The target is UPF0235 protein COU75_01020 from Candidatus Peregrinibacteria.

Target sequence: MLTDLKAEFRQKGTVQFYVRVRSGMAQTAVQSIMDDESVKIHVAAIPENGKANAELKRYLADEFGVTKEHIKMLSGASNRVKLIRVVRPHP

Starting binder sequence: MNQEEALKTLNEIKKISEEEYKETGDNQYKMLVNRADYLIDKVEKKEIDEKVRRRFDIFFIMIDIAVKRSSNPKIKSLAGLVEILKKALGV

Here is the predicted structure of the unmutated complex.
């Protein structure tokens, strides 16, 4: 389901998108691309002690073929929505 | 719902977001413009169902992220516009 975002990343070296997070699920996976283009992701970790954020970062790093340092995550007052930026490694 | 005030406020949020996108190239603001357009359409047509209410909630979170991320006073002012919009919608 991340095919278009991965294509943009390969083409431009960066991609930015919103993720709607549901934690405490059985497995970490993209559930849907919403019609507002946000990505709904189930996360297989509890929302405590940064575990859900770490698992989400791990998952996205694997999906985009980068290390976790290249996944930038921003939250507001709510943990339900995050702004994700993926940057390719530069020399 | 005060439709006129909601539309006025949504268009102001859109205008500020458009300006910031032009100045910075940060697609976060292009995404805010696109979401504002969707919500303007729904308010114009008076089609405010559960799905649209959830999109408003997500829109408010997206703005909160942008406000926390930016030092630009015009972007900081979006917080006040969100409060006006919530009042116009009756939330």
């Amino acid at each position: 389901m991340l095919t278009d975002l991965k294509a943009e990343f390969r083409q431009k070296g960066t991609v930015q998108f919103y993720v709607r997070v549901r934690s405490g699920m059985a497995q970490t996976a993209v559930q849907s691309i919403m019609d507002d283009e946000s990505v709904k992701i189930h996360v297989a970790a509890i929302p405590e002690n940064g575990k859900a954020n770490a698992e989400l970062k791990r998952y996205l790093a694997d999906e985009f073929g980068v290390t976790k340092e290249h996944i930038k995550m921003l939250s507001g007052a709510s943990n339900r929505v995050k702004l994700i930026r993926v940057v390719r490694p530069h020399p | 719902m005060n439709q006129e005030e909601a539309l006025k406020t949504l268009n102001e949020i859109k205008k500020i977001s458009e300006e910031e996108y032009k100045e910075t190239g940060d697609n976060q603001y292009k995404m805010l413009v696109n979401r504002a357009d969707y919500l303007i359409d729904k308010v114009e047509k008076k089609e405010i169902d559960e799905k649209v209410r959830r999109r408003f909630d997500i829109f408010f979170i997206m703005i909160d992220i942008a406000v926390k991320r930016s030092s630009n006073p015009k972007i900081k002012s979006l917080a006040g516009l969100v409060e006006i919009l919530k009042k116009a919608l009756g939330v």

Nothing here is measured: every structure and every effect on binding is a computed prediction.

## Mutant 1

What does I65N, in the binder's third helix, do to binding?

Prediction: The substitution is expected to diminish binding sharply. Ile65 rests against the target's Ser75, Val81 and Leu83, whereas the asparagine mutant has no reliable docked position. A polar amide is probably a poor match for this largely hydrophobic patch. The starting design remains the template.

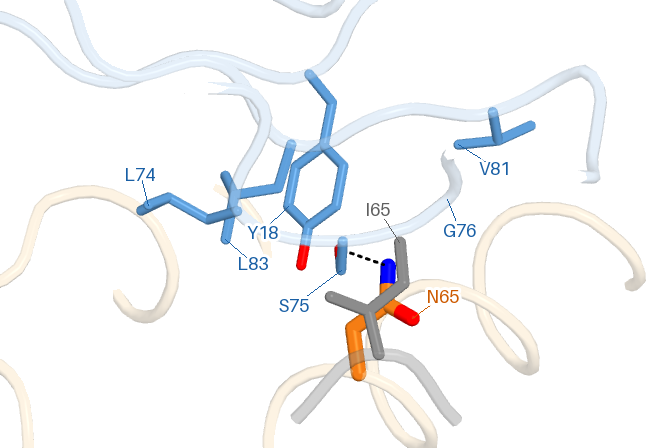
I65N beside target Leu74, Val81 and Leu83, with the old side chain gray, the new one orange and target residues blue. Here and below, any dashes link polar atoms that lie close in one sampled model; only those that persist from model to model count as bonds in the text.

## Mutant 2

How does the binder respond to R35Y in its second helix?

Prediction: Tyrosine is predicted to diminish binding, so Arg35 stays. The arginine forms a salt bridge with target Asp36 and hydrogen-bonds to its backbone. Tyrosine still touches and hydrogen-bonds to Asp36, but lacks the charge that likely suits this acidic loop. The binder's Asp26 and Asn27 also lose their links to target Arg85 and Gln16, respectively.

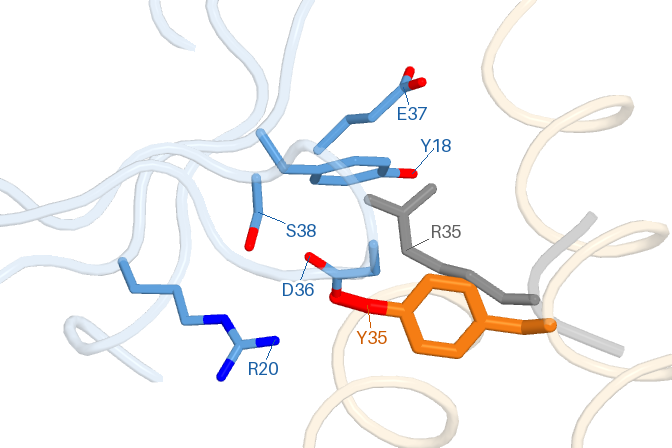
R35Y with target Asp36, Glu37 and Ser38.

## Mutant 3

What follows from I61E in the third helix?

Prediction: This mutant is predicted to diminish binding greatly and is set aside. Ile61 lies against the target's Ser78 and Val81; with glutamate, no dependable complex emerges. Burying a carboxylate against valine would be costly, which may explain the loss.

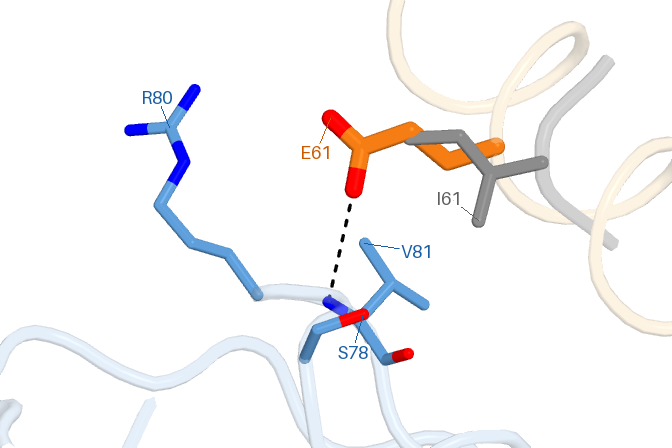
I61E near target Ser78, Arg80 and Val81.

## Mutant 4

How does an aromatic ring fare at the same position, in I61F?

Prediction: Phenylalanine is also expected to diminish binding severely, and the template keeps Ile61. Again the binder cannot be placed with confidence. Since both a charged and a bulky nonpolar replacement do badly, the spot beside target Ser78 and Val81 seems to need isoleucine's compact shape as well as its hydrophobicity.

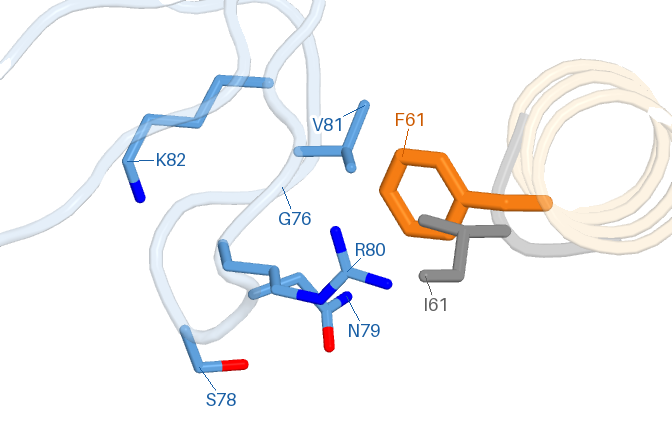
I61F near target Ser78, Arg80 and Val81.

## Mutant 5

What is the effect of K68W, farther along the third helix?

Prediction: Tryptophan is predicted to boost binding, and this mutant becomes the template. Lys68 touches target Gly76, while Trp68 covers both Gly76 and Ala77. These small residues leave the loop backbone accessible, plausibly a good seat for a flat ring.

Elsewhere, the binder's Arg35 and Arg54 gain salt bridges to target Glu37 and Asp35, respectively, and binder Arg55 hydrogen-bonds to the Asp35 backbone. Binder Asp26 and Asn27 lose their hydrogen bonds to target Gln16, and binder Arg35 stops packing against target Asp36.

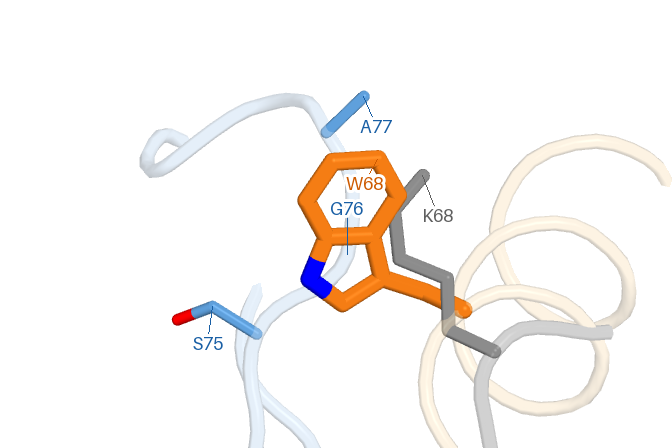
K68W with target Ser75, Gly76 and Ala77.

## Mutant 6

Next door in the binder, what does R69Q do?

Prediction: The change is expected to boost binding and joins Trp68 in the template. Arg69 only grazes the target's Leu74 and Ser75 in the previous template. Gln69 settles against Leu74 and hydrogen-bonds to the Ser75 backbone, suggesting that a shorter, neutral side chain fits this strand edge more comfortably.

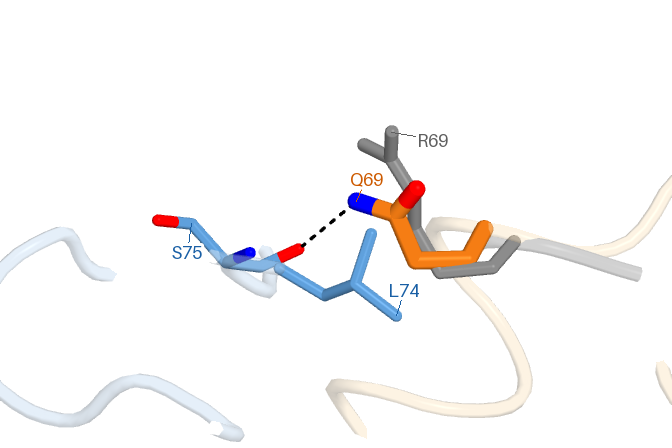
R69Q beside target Leu74 and Ser75.

## Mutant 7

How does N27E, in the binder's second helix, affect binding?

Prediction: Modelled binding is essentially unchanged, and the template retains Asn27. Asparagine and glutamate both merely brush target Gln16, so the added negative charge apparently finds little to help or hinder it.

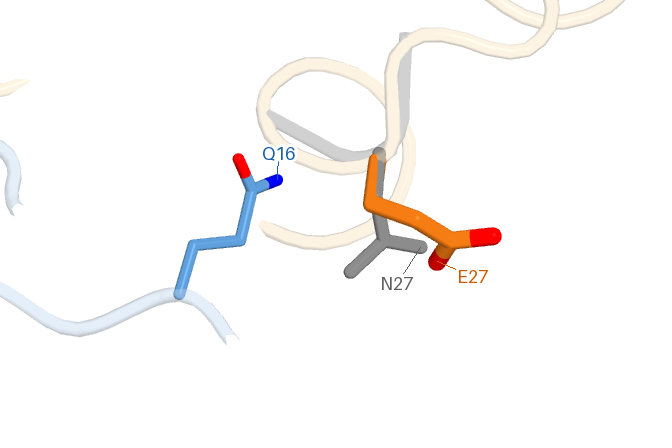
N27E near target Gln16.

## Mutant 8

What happens when the binder's Gln69 gives way to tyrosine, in Q69Y?

Prediction: Tyrosine is predicted to diminish binding markedly, so Gln69 stays. Like glutamine, it lies against target Leu74 and hydrogen-bonds to the Ser75 backbone, and it adds packing on Ser75. Those contacts do not explain the drop. Binder Ile65 does lose touch with target Gly76, hinting that the rigid ring disturbs the neighboring fit.

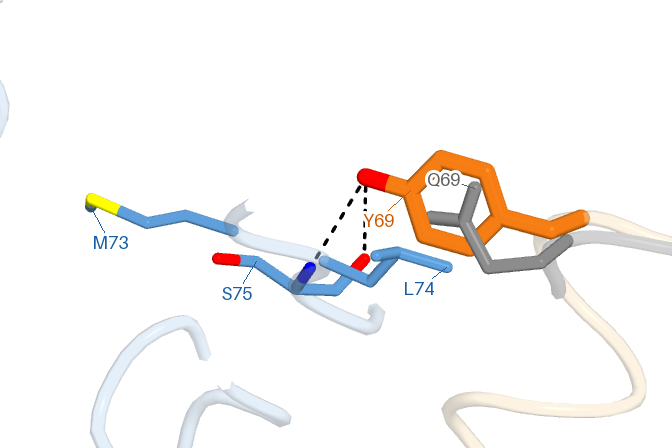
Q69Y with target Met73, Leu74 and Ser75.

## Mutant 9

What comes of R55D, a charge reversal in the third helix?

Prediction: It is expected to diminish binding strongly and is not kept. Arg55 hydrogen-bonds to the backbone of target Asp35 and leans on Asp36, while Asp55 makes no lasting contact. The short, acidic side chain is probably repelled by this loop.

Binder Arg54 also loses its salt bridge to target Asp35. Binder Arg35 trades its bridge to target Glu37 for one to Asp36, and binder Ile58 picks up target Arg20, evidently without making up the loss.

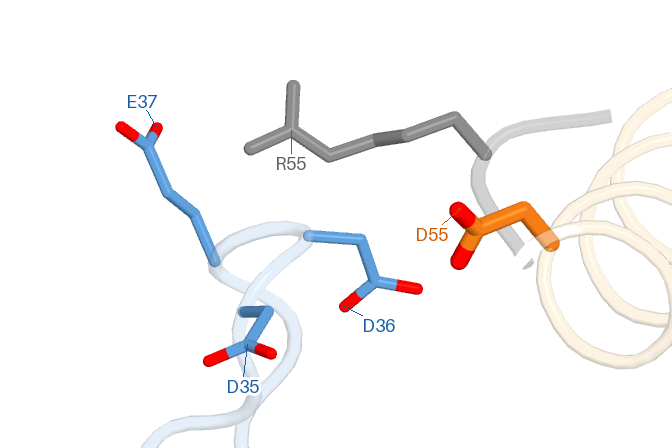
R55D with target Asp35, Asp36 and Glu37.

## Mutant 10

How does the neighboring binder substitution, R54Y, turn out?

Prediction: This mutant is predicted to diminish binding by a wide margin, leaving Arg54 in the template. Arginine packs against target Asp35 and forms a salt bridge with it; tyrosine instead touches and hydrogen-bonds to target Arg20. The bridge from binder Arg35 to target Glu37 disappears too, as does the contact of binder Ile65 with target Gly76. Charge pairing with the acidic loop appears to be worth more than the ring's new contacts.

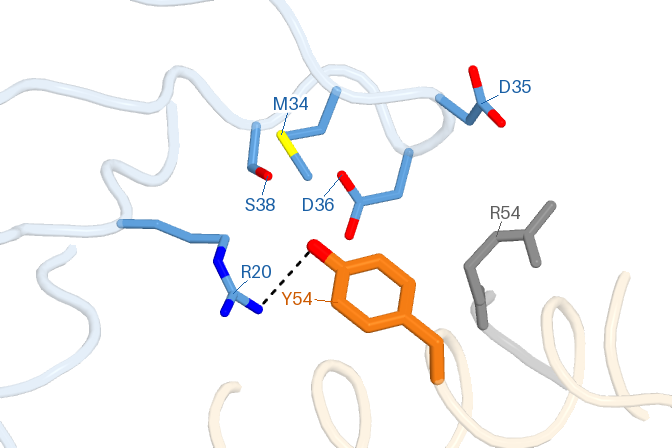
R54Y with target Arg20, Asp35 and Asp36.

## Mutant 11

What does M62L, in the middle of the third helix, do?

Prediction: Leucine is expected to diminish binding steeply, and Met62 is retained. Methionine lies against target Tyr18, but the leucine mutant yields no trustworthy binding arrangement. Both residues are hydrophobic, so shape is the likelier cause: a flexible, unbranched chain may adapt to the aromatic ring better than a branched one.

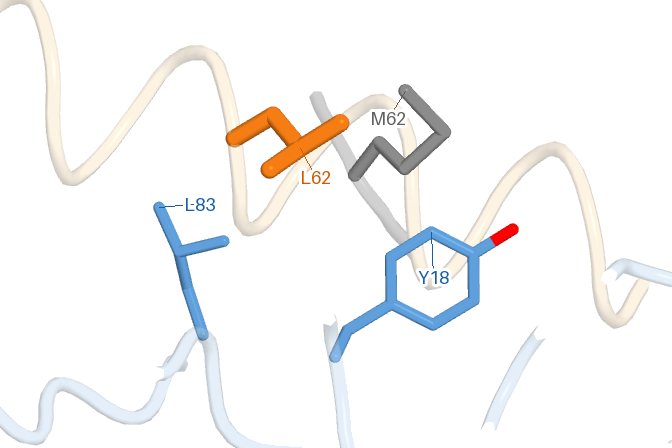
M62L near target Tyr18 and Leu83.

## Mutant 12

What is the result of I58L, one helical turn earlier?

Prediction: This substitution is predicted to boost binding, and the template now carries Leu58, Trp68 and Gln69. Ile58 touches target Asp36, while Leu58 reaches both Asp36 and Ser38. Moving the branch point outward probably fills this space better while keeping the side chain nonpolar. Leucine also tends to favor helices more than isoleucine does.

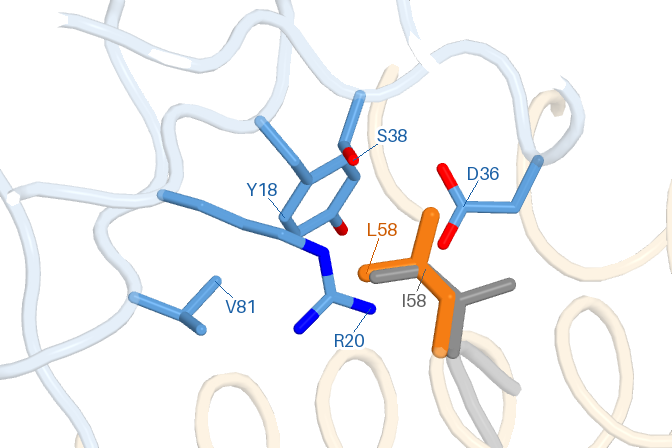
I58L with target Arg20, Asp36 and Ser38.

## Mutant 13

How does E23K, a charge reversal in the binder's first helix, affect binding?

Prediction: Computed binding holds about steady, and the template keeps Glu23. Neither glutamate nor lysine makes a persistent contact with the target, so the charge here is probably too remote to matter.

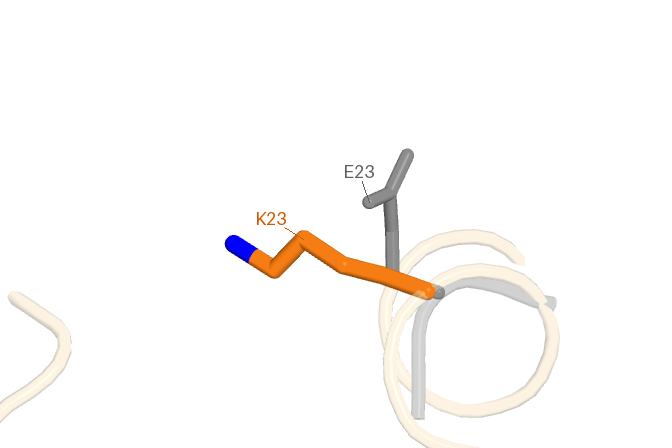
E23K, with no target residue close enough to be drawn.

## Mutant 14

What does M62L do on the template that includes Leu58?

Prediction: Once more it is predicted to diminish binding greatly, so Met62 stays. This time the binder docks, and Leu62 touches target Tyr18 just as methionine does. The contact alone cannot account for the loss, but the same outcome on two templates suggests that methionine's reach or flexibility matters.

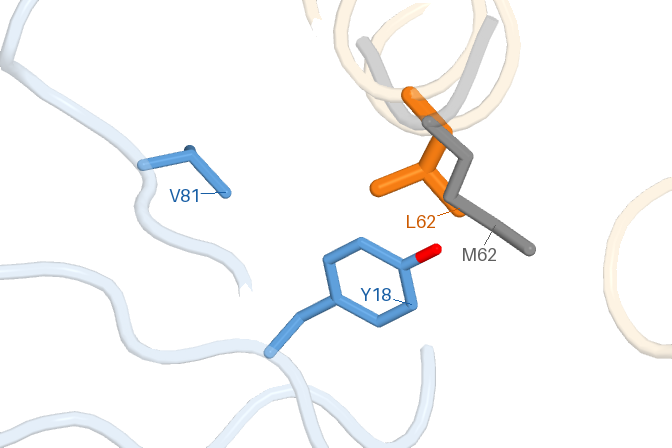
M62L near target Tyr18 and Val81.

## Mutant 15

What is the effect of N27T in the second helix?

Prediction: No appreciable change in binding is expected, and the substitution is not adopted. Thr27 hydrogen-bonds to target Gln16, which Asn27 only skims. A hydrogen bond at the rim may simply replace one to water, consistent with the similar results for asparagine, glutamate and threonine.

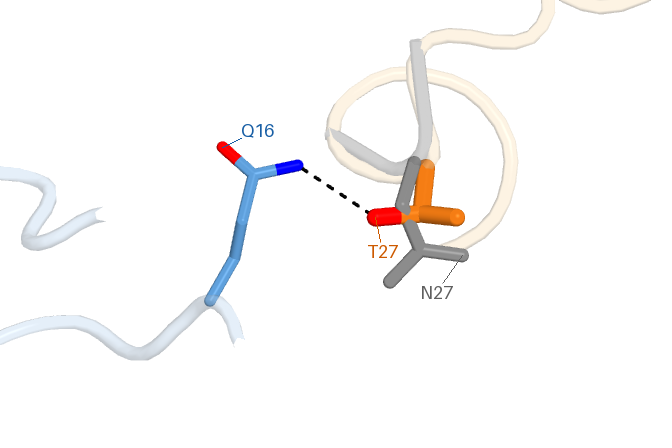
N27T beside target Gln16.

## Mutant 16

How does the binder fare with L58E in its third helix?

Prediction: Glutamate is predicted to diminish binding heavily, and Leu58 remains. Leucine sits against target Asp36 and Ser38, whereas Glu58 lies against target Arg20 and Val81 and forms a salt bridge with Arg20. The whole binder shifts, perhaps because a carboxylate is unwelcome beside Asp36.

Binder Gln28 and Met31 gain contacts with target Tyr18 and Phe17, respectively, but Met31 leaves target Gln16. Binder Asp26 loses its bridge to target Arg85, and binder Arg35 its hydrogen bond to the target's Asp36 backbone. The new salt bridge seems a poor trade for the original placement.

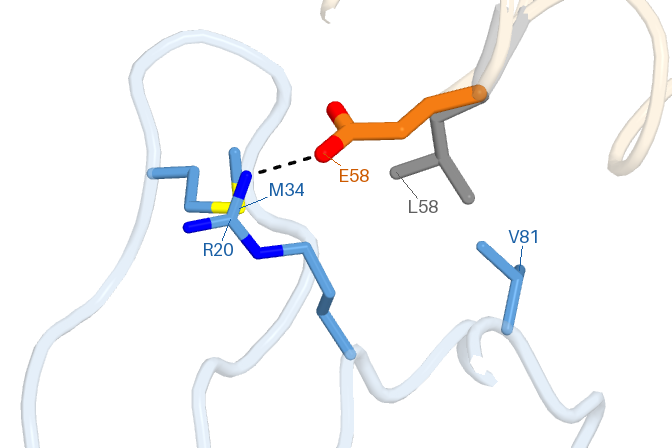
L58E with target Arg20, Met34 and Val81, with the old binder laid onto the new pose.

## What the predictions favor

The best design is mutant 12, which combines I58L, K68W and R69Q and is predicted to bind far better than the starting binder, with a confidently modelled interface.

Final binder sequence: MNQEEALKTLNEIKKISEEEYKETGDNQYKMLVNRADYLIDKVEKKEIDEKVRRRFDLFFIMIDIAVWQSSNPKIKSLAGLVEILKKALGV

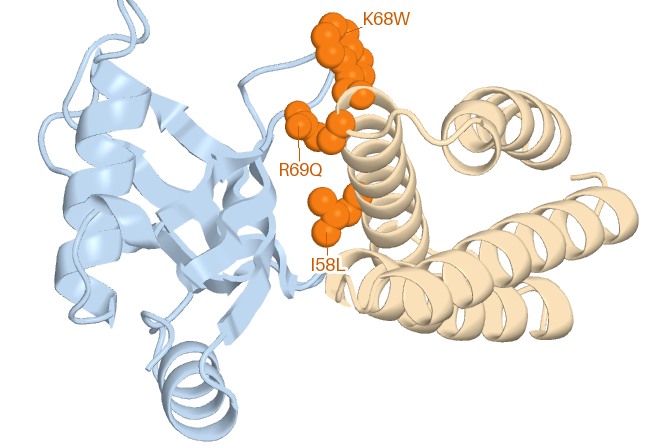
The whole final complex, with the target pale blue, the binder pale orange and the side chains that differ from the start as orange spheres.

The predictions favor a closely fitted hydrophobic face on the binder's third helix. Ile65 lies against the target's Tyr18, Leu74, Ser75, Val81, Lys82 and Leu83, with Ile61 on target Val81, Met62 on target Tyr18 and Leu58 on target Asp36 and Ser38. Polar or charged replacements at 58, 61 and 65 are disfavored, as are phenylalanine at 61 and leucine at 62.

On one side, the target's stretch from Leu74 to Ala77 favors a broad aromatic ring at binder position 68 and a neutral amide at 69, where glutamine does better than arginine or tyrosine. On the other, the target's acidic Asp35, Asp36 and Glu37 favor arginines at binder positions 35, 54 and 55. Binder positions 23 and 27 tolerate the substitutions tried. Above all, the predictions argue against giving up those positive charges or the snug hydrophobic fit for an isolated new hydrogen bond or salt bridge.